Target: peptidoglycan-associated lipoprotein from Pasteurella multocida.

Target sequence: CGSSKKDESAGQMFGGYSVQDLQQRYNTVYFGFDKYNIEGEYVQILDAHAAFLNATPATKVVVEGNTDERGTPEYNIALGQRRADAVKHYLSAKGVQAGQVSTVSYGEEKPAVLGHDEAAYSKNRRAVLAY

Starting minibinder sequence: SAELALYRVYRILILNYRYNKKELDDPTYNALFKFIDRYDIKDKERLKKAVEKFKKTKNEKEFERVIKELLREMGKEEFIEEFFKNQ

Folding the sequences together gives this model.
Amino acid sequence: CGSSKKDESAGQMFGGYSVQDLQQRYNTVYFGFDKYNIEGEYVQILDAHAAFLNATPATKVVVEGNTDERGTPEYNIALGQRRADAVKHYLSAKGVQAGQVSTVSYGEEKPAVLGHDEAAYSKNRRAVLAY
Amino acid sequence: SAELALYRVYRILILNYRYNKKELDDPTYNALFKFIDRYDIKDKERLKKAVEKFKKTKNEKEFERVIKELLREMGKEEFIEEFFKNQ
Repeated sequence: CGSSKKDESAGQMFGGYSVQDLQQRYNTVYFGFDKYNIEGEYVQILDAHAAFLNATPATKVVVEGNTDERGTPEYNIALGQRRADAVKHYLSAKGVQAGQVSTVSYGEEKPAVLGHDEAAYSKNRRAVLAY
Repeated sequence: SAELALYRVYRILILNYRYNKKELDDPTYNALFKFIDRYDIKDKERLKKAVEKFKKTKNEKEFERVIKELLREMGKEEFIEEFFKNQ
């Protein structure tokens, strides 16, 4: 029996990413105005998150859907939910168990960037995978 | 700011209940409380209890009352009229 078998998940890569990077850095999907479809550039990080979640059945993630401020709060709480659900649906299609993924919408209420221009809006149209 | 964060937690819960018809699970409540932990809210345990009670009762008026009381205790009562004027 070896004494050096700890930390396999700490050194393991998923889709080219460390667990720390997936949880702290590569955890956000951005969307176009009024859109909730997942664009192809985010497939790599989502596949990595799915591989990580499949490898660790006890791990849970919350997908937090967000919008910019344009439109009503009522419209945006629903749009945020659709964004979070799109990510959950993608993860489910990759085999992630429903019990590992929760979704919530923040609508426009939790901006990443304050402002009324496209530079701010583009950073707020997002879904965040929160571990 | 702490007063805005408190109001936004209230809004997130009310809007999700009204329009997404979604009961939040424990991981999502934990995410919300991580968000507000960054702010100096004087009685976070009272907020947590109010959220738990809203989860059970769906009593929006009672939840609103607690949020207003917390704002007053924080010395931020001038925000009550602004935040709730369209209620």

All structures and binding effects below were computed, not measured, so they remain predictions however plausible they seem.

## Candidate 1

The binder mutation V51->I left predicted binding essentially unchanged. Neither side chain at this helix 3 position made lasting contact with the target, which probably explains why an extra methyl group mattered so little. Binder R8 picked up a contact with target P111, but the starting design remained the reference.

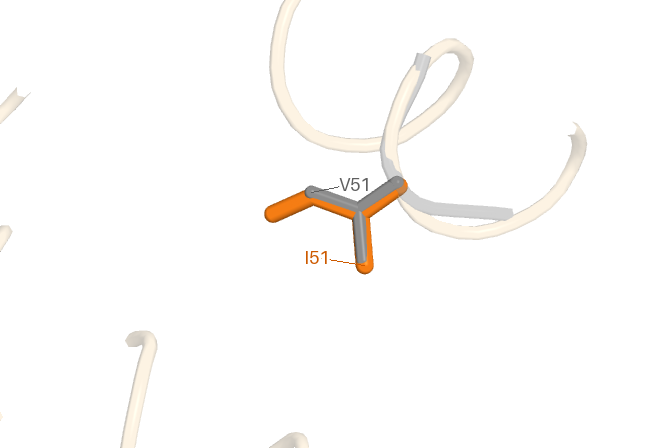
V51->I, with the old side chain gray and the new one orange; target residues, blue in close-ups, are too distant to appear here. Only one of the repeated predictions is pictured each time, with dashes for its possible hydrogen bonds; some don't hold up in repeat predictions, and the text doesn't count them.

## Candidate 2

Together, L15->Q, P27->I, A31->H and E64->K gave a large predicted loss. On binder helix 2, I27 pressed against target K60 and S102, and H31 hydrogen-bonded to target E64 and Y106, all residues previously just grazed. Binder position 64 lay outside the interface. On helix 1, Q15 put a polar amide against hydrophobic target I77, while binder R8 lost its hydrogen bond to target E109 and binder I12 slipped off that residue. The helix 1 changes may have outweighed the new contacts.

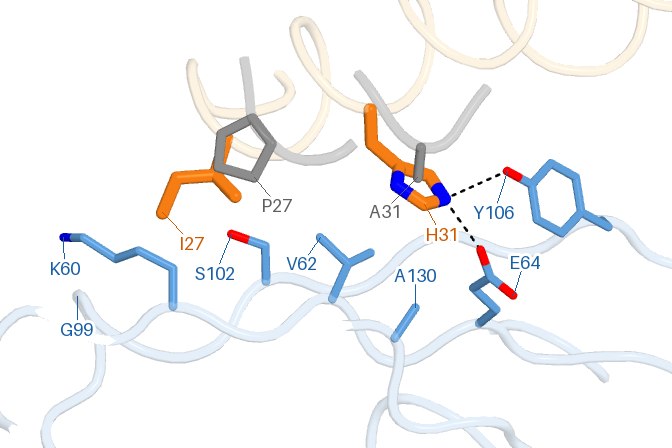
A31->H and P27->I, with target residues including K60, V62, E64, S102 and Y106.

## Candidate 3

The candidate with R8->N, L15->Q, T28->F and F35->Y was expected to be a much weaker binder. In the reference, these binder positions met target E109, I77, V104 and K110, respectively. The mutant could not be placed reliably on the target, so the loss could not be traced to a particular contact.

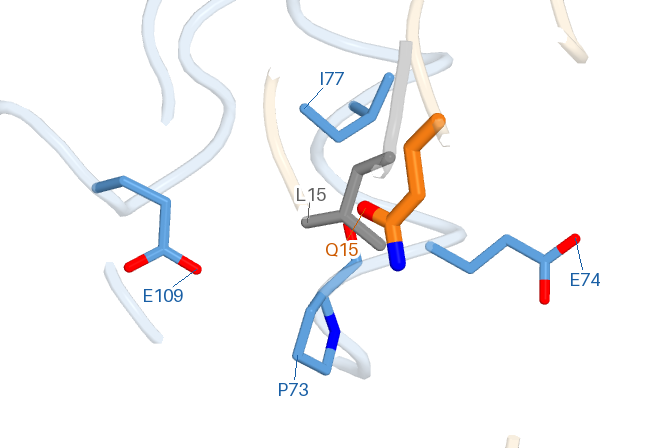
L15->Q, shown with target P73, E74, I77 and E109.

## Candidate 4

The predicted effect of R8->H, Y19->I, L24->M and L32->V was neutral. Binder H8 still hydrogen-bonded to target E109, and binder I19 kept target I77 while trading E74 for Q81. The shorter V32 no longer reached target Y106, and loop residue M24 gave up a marginal contact with target V104. New packing by binder L15, P27 and A31 may have compensated. The reference was kept.

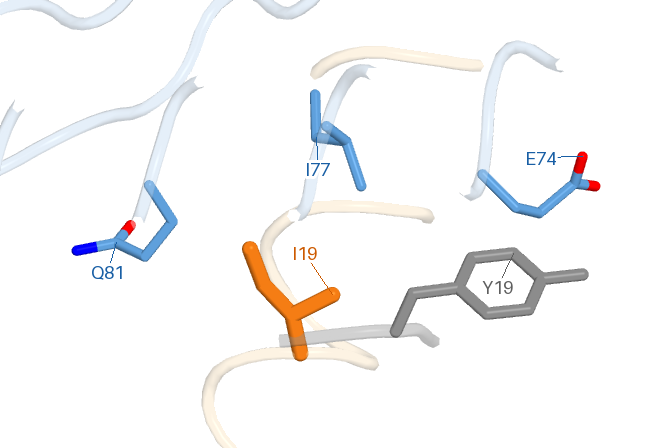
Y19->I beside target E74, I77 and Q81.

## Candidate 5

With N16->L, K22->T, T28->K and K34->L, the modelled interaction got weaker. Binder L16 lay against target I77 and S105 but lacked the amide that had bonded to the S105 backbone. Loop residue T22 lost the lysine's hydrogen bonds to target T103, although binder K28 reached that backbone instead. L34 made no lasting contact, and the pose shifted. Lost hydrogen bonds were a plausible cause, though no mutation was isolated.

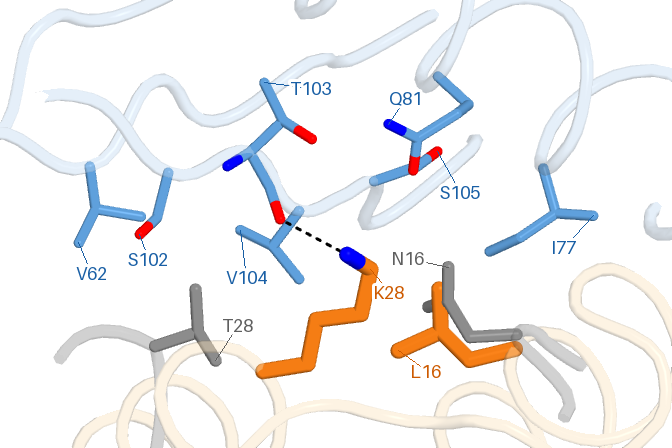
N16->L and T28->K, with target residues including I77, T103, V104 and S105.

## Candidate 6

E45->D made no appreciable difference to predicted binding and was not adopted here. It preserved the negative charge at a helix 3 position that did not engage the target before or after. A new contact between binder L15 and target E74 brought no evident benefit.

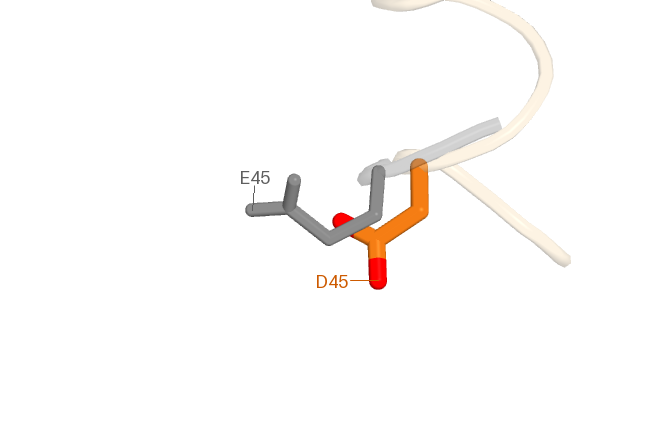
E45->D, with no target residue near enough to draw.

## Candidate 7

P27->V was predicted to diminish binding. The helix 2 proline had only brushed target K60, V62 and S102, whereas valine settled against K60 and V62. However, binder Y19 left target I77, and binder K22 lost its bond to the target T103 backbone. Proline restricts the backbone and often suits the start of a helix, so it may have helped position the surrounding interface.

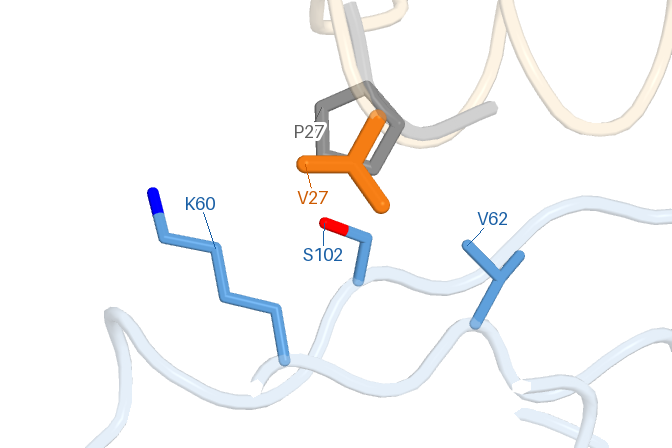
P27->V near target K60, V62 and S102.

## Candidate 8

F35->N produced a predicted loss. The helix 2 phenylalanine had rested against target K110, whose long aliphatic stem suits an aromatic ring. The small, polar asparagine only skimmed target E64, Y106 and K110, and binder I12 lost contact with target E109. This suggested that position 35 needed bulk to reach the target.

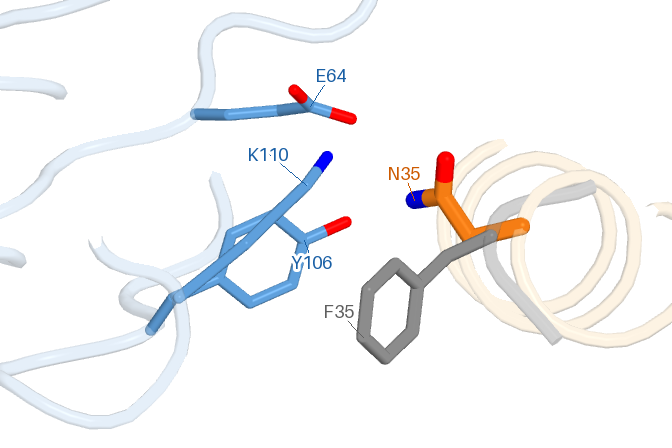
F35->N with target E64, Y106 and K110.

## Candidate 9

For N20->Y, K22->L, P27->H and F35->W, the predicted effect was strongly negative. No trustworthy bound arrangement emerged. The mutations removed the binder side chains that had hydrogen-bonded to the backbones of target I77 and T103, replaced the proline, and enlarged the ring beside target K110. Any of these could have contributed.

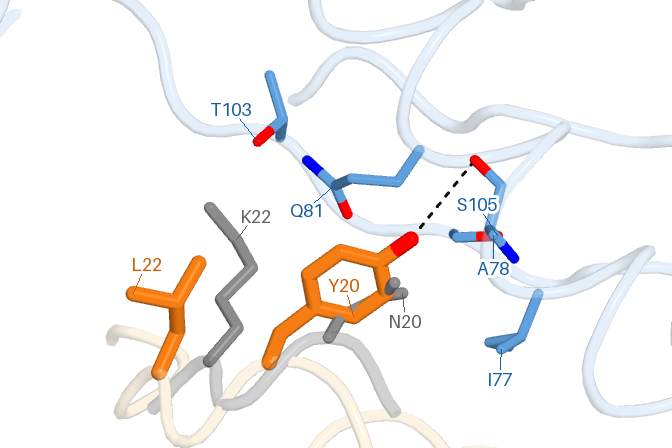
N20->Y and K22->L, shown with target I77, A78, Q81, T103 and S105.

## Candidate 10

N16->Q was predicted to boost binding, and this candidate became the reference. One methylene longer, the helix 1 glutamine kept the contact with target I77 and the hydrogen bond to the target S105 backbone, and also nestled against S105. The pose shifted: binder L15 gained target E74, binder Y19 moved from target E74 to A78 and Q81, and binder N20 lost its bond to target I77. The gain may have come as much from this reseating as from the side chain itself.

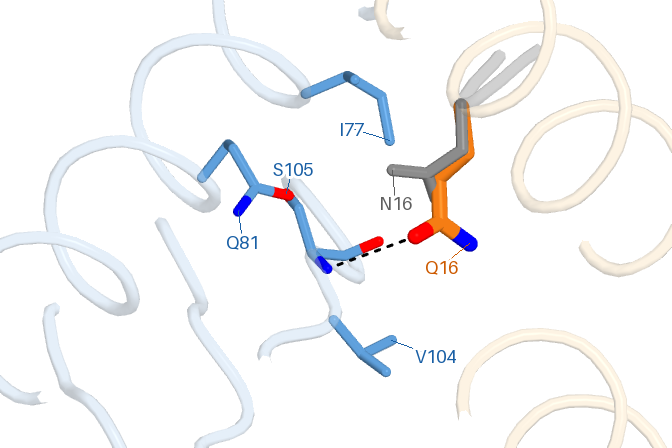
N16->Q among target I77, Q81, V104 and S105.

## Candidate 11

The modelled interaction got much weaker with L15->F and M74->I. Binder L15 had fitted against P73, E74 and I77 on the target helix, and the bulkier ring retained only E74 and I77. Along helix 1, binder R11, I12 and Y19 lost their packing against target E109, Y106 and I77, respectively. Crowding at position 15 seemed the likelier cause, but I74, away from the target in helix 4, could have disturbed the binder's fold.

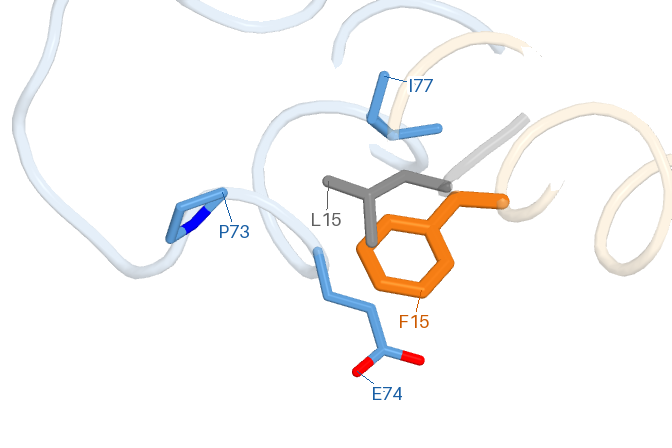
L15->F beside target P73, E74 and I77.

## Candidate 12

Combining L15->Q, Q16->N, T28->F and F35->Y led to a large predicted loss. Binder F28 leaned on target V104, Y35 bonded to the target E109 backbone, and N16 kept the bond to target S105. Binder Q15, however, lost target P73, and the same R11, I12 and Y19 contacts disappeared as in candidate 11. That shared pattern pointed toward the missing leucine, without isolating it.

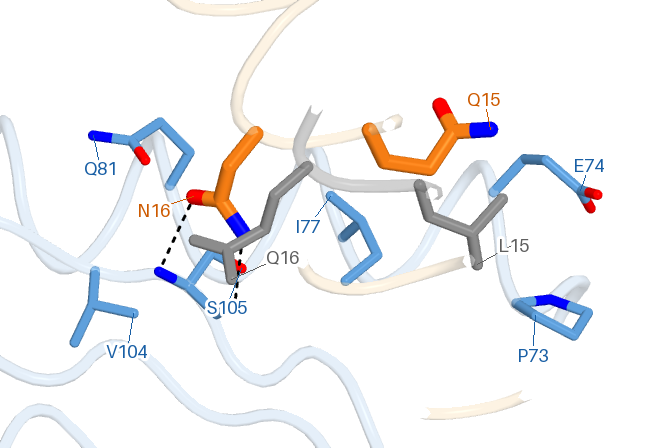
Q16->N and L15->Q, with target residues including P73, E74, I77 and S105.

## Candidate 13

Q16->N, E45->D, K48->Y and E64->L yielded a slight predicted gain and were all carried into the new reference. The restored binder N16 held the target S105 backbone with less packing than glutamine, and binder F35 lost target Y106. The other mutations, in binder helices 3 and 4, stayed clear of the target. The contacts did not explain the gain.

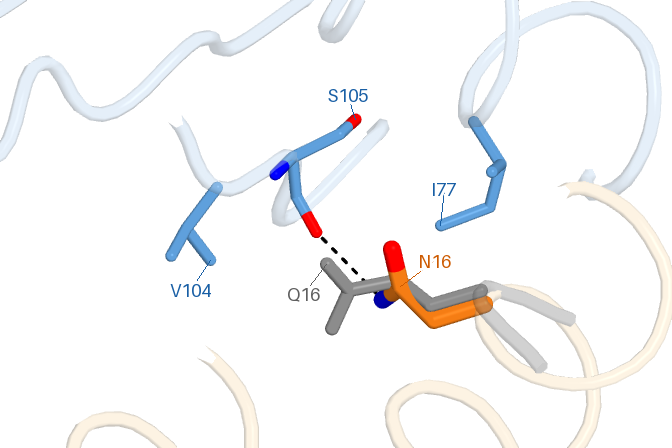
Q16->N near target I77, V104 and S105.

## Candidate 14

N16->M with Y19->L was predicted to diminish binding sharply. Binder L19 touched target I77, A78 and Q81, as tyrosine had. Binder M16 spread over target I77, V104 and S105 but could not replace the hydrogen bond to the S105 backbone. As in candidate 5, covering a polar backbone group with a nonpolar side chain may have been costly, though losing the tyrosine ring could also have mattered.

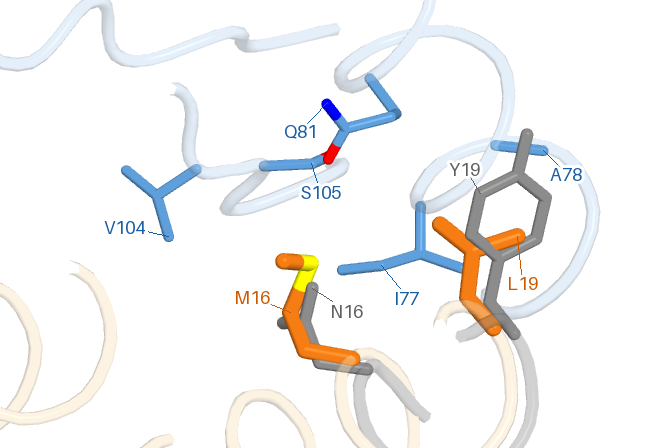
Y19->L and N16->M with target I77, A78, Q81, V104 and S105.

## Candidate 15

The candidate carrying V9->A and T28->I was expected to be a stronger binder and became the reference. On helix 2, T28 had hardly reached target T103 and V104, whereas isoleucine made hydrophobic contact with the strand residue V104. Further along, binder A31 gained packing and a backbone hydrogen bond with target Y106, and binder K34 formed a salt bridge with target E64. I28 plausibly seated this helix better, although an indirect contribution from A9, which did not engage the target, could not be excluded.

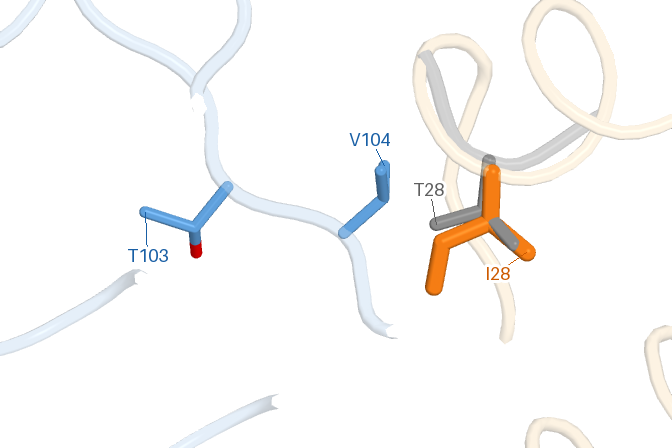
T28->I beside target T103 and V104.

## Candidate 16

I12->Q, Y19->W, P27->Y and A31->K had a strongly negative predicted effect. The binder's placement was too uncertain to read new contacts. In the reference, binder I12 had lain against target Y106 and E109, and the small A31 against target V104 and Y106. Longer polar side chains may have fitted poorly there, as may the larger rings at positions 19 and 27.

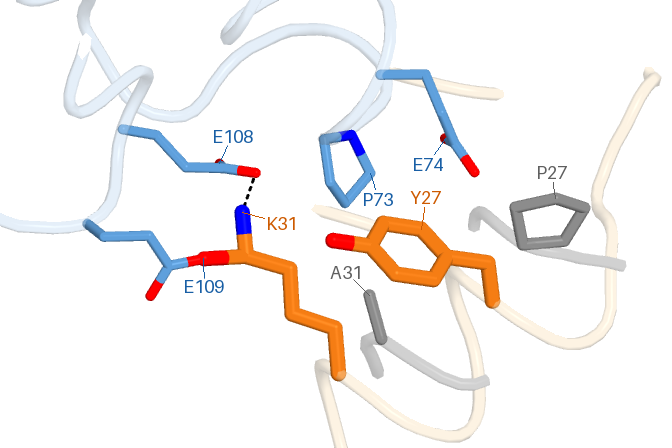
A31->K and P27->Y, with the old binder laid onto the new pose and target P73, E74, E108 and E109 drawn.

## Candidate 17

After I28->F and F35->Y, the modelled interaction was about as strong as before, and the reference stood. Binder F28 still covered target V104. Binder Y35 kept target K110 and exchanged packing against target Y106 for a bond to the target E109 backbone. Binder R8 gained a bond to the target E108 backbone, while binder A31 let go of target Y106. Gains and losses appeared to cancel.

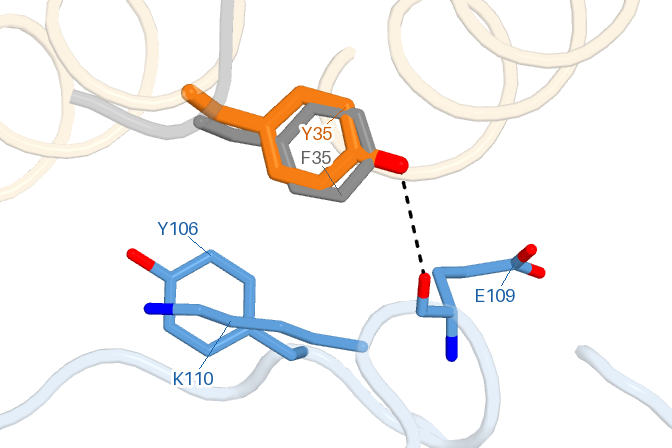
F35->Y with target Y106, E109 and K110.

## Candidate 18

R8->I, D25->S, P27->D and K34->D brought a large predicted loss. Binder I8 could supply neither the salt bridge nor the hydrogen bond that arginine had made to target E109, and binder D34 abolished the salt bridge to target E64. D27 added a hydrogen bond to target S102, while loop position 25 stayed unengaged. Removing positive charges opposite target glutamates was a likely cause, though not separable from the loss of proline.

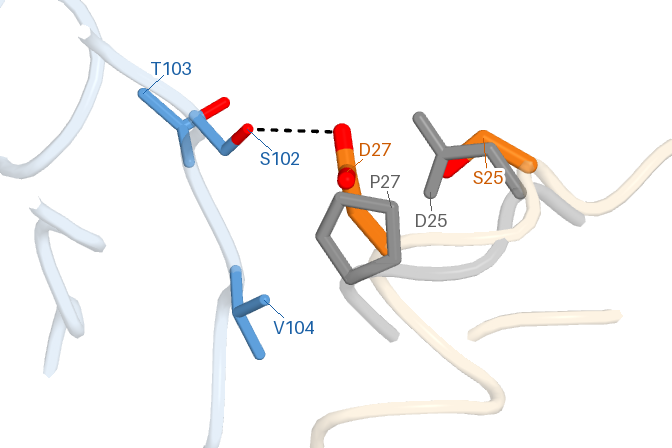
P27->D and D25->S near target S102, T103 and V104.

## Final design and target preferences

Candidate 15 was the best overall, with a large predicted gain over the start. It carried the binder mutations V9->A, T28->I, E45->D, K48->Y and E64->L, position 16 having returned to asparagine.

Final sequence: SAELALYRAYRILILNYRYNKKELDDPIYNALFKFIDRYDIKDKDRLYKAVEKFKKTKNEKEFLRVIKELLREMGKEEFIEEFFKNQ

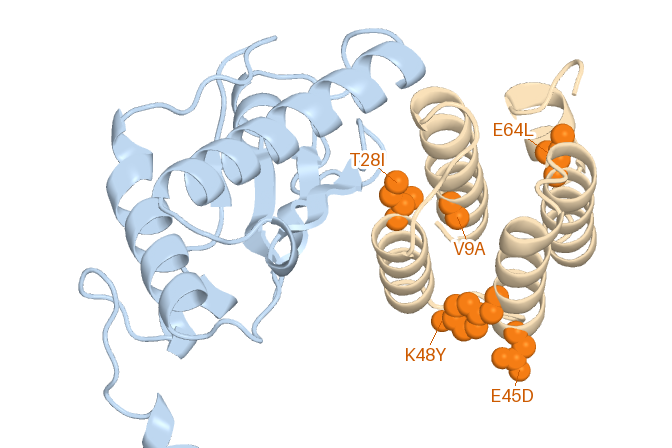
The final complex, with the target pale blue, the binder pale orange and side chains that differ from the start as orange spheres.

The predictions favored a binder whose helix 1 met the target helix around I77 and the loop around E109. They preferred leucine at binder position 15: every candidate with glutamine or phenylalanine there showed a large predicted loss, though always alongside other mutations. Position 16 did best with an amide, asparagine or glutamine, bonded to the target S105 backbone. Binder R8 and R11 supplied positive charge opposite target E109, while I12 and Y19 provided hydrophobic and aromatic packing.

On binder helix 2, the predictions favored proline at 27, a hydrophobic residue at 28 against target V104, a small residue at 31 beside target Y106, lysine at 34 opposite target E64, and phenylalanine or tyrosine at 35 against target K110. Of these, only positions 27 and 35 were tested singly. The predictions argued against replacing P27, putting a small polar residue at 35, making position 16 nonpolar, or adding local contacts at the expense of those already made by helix 1.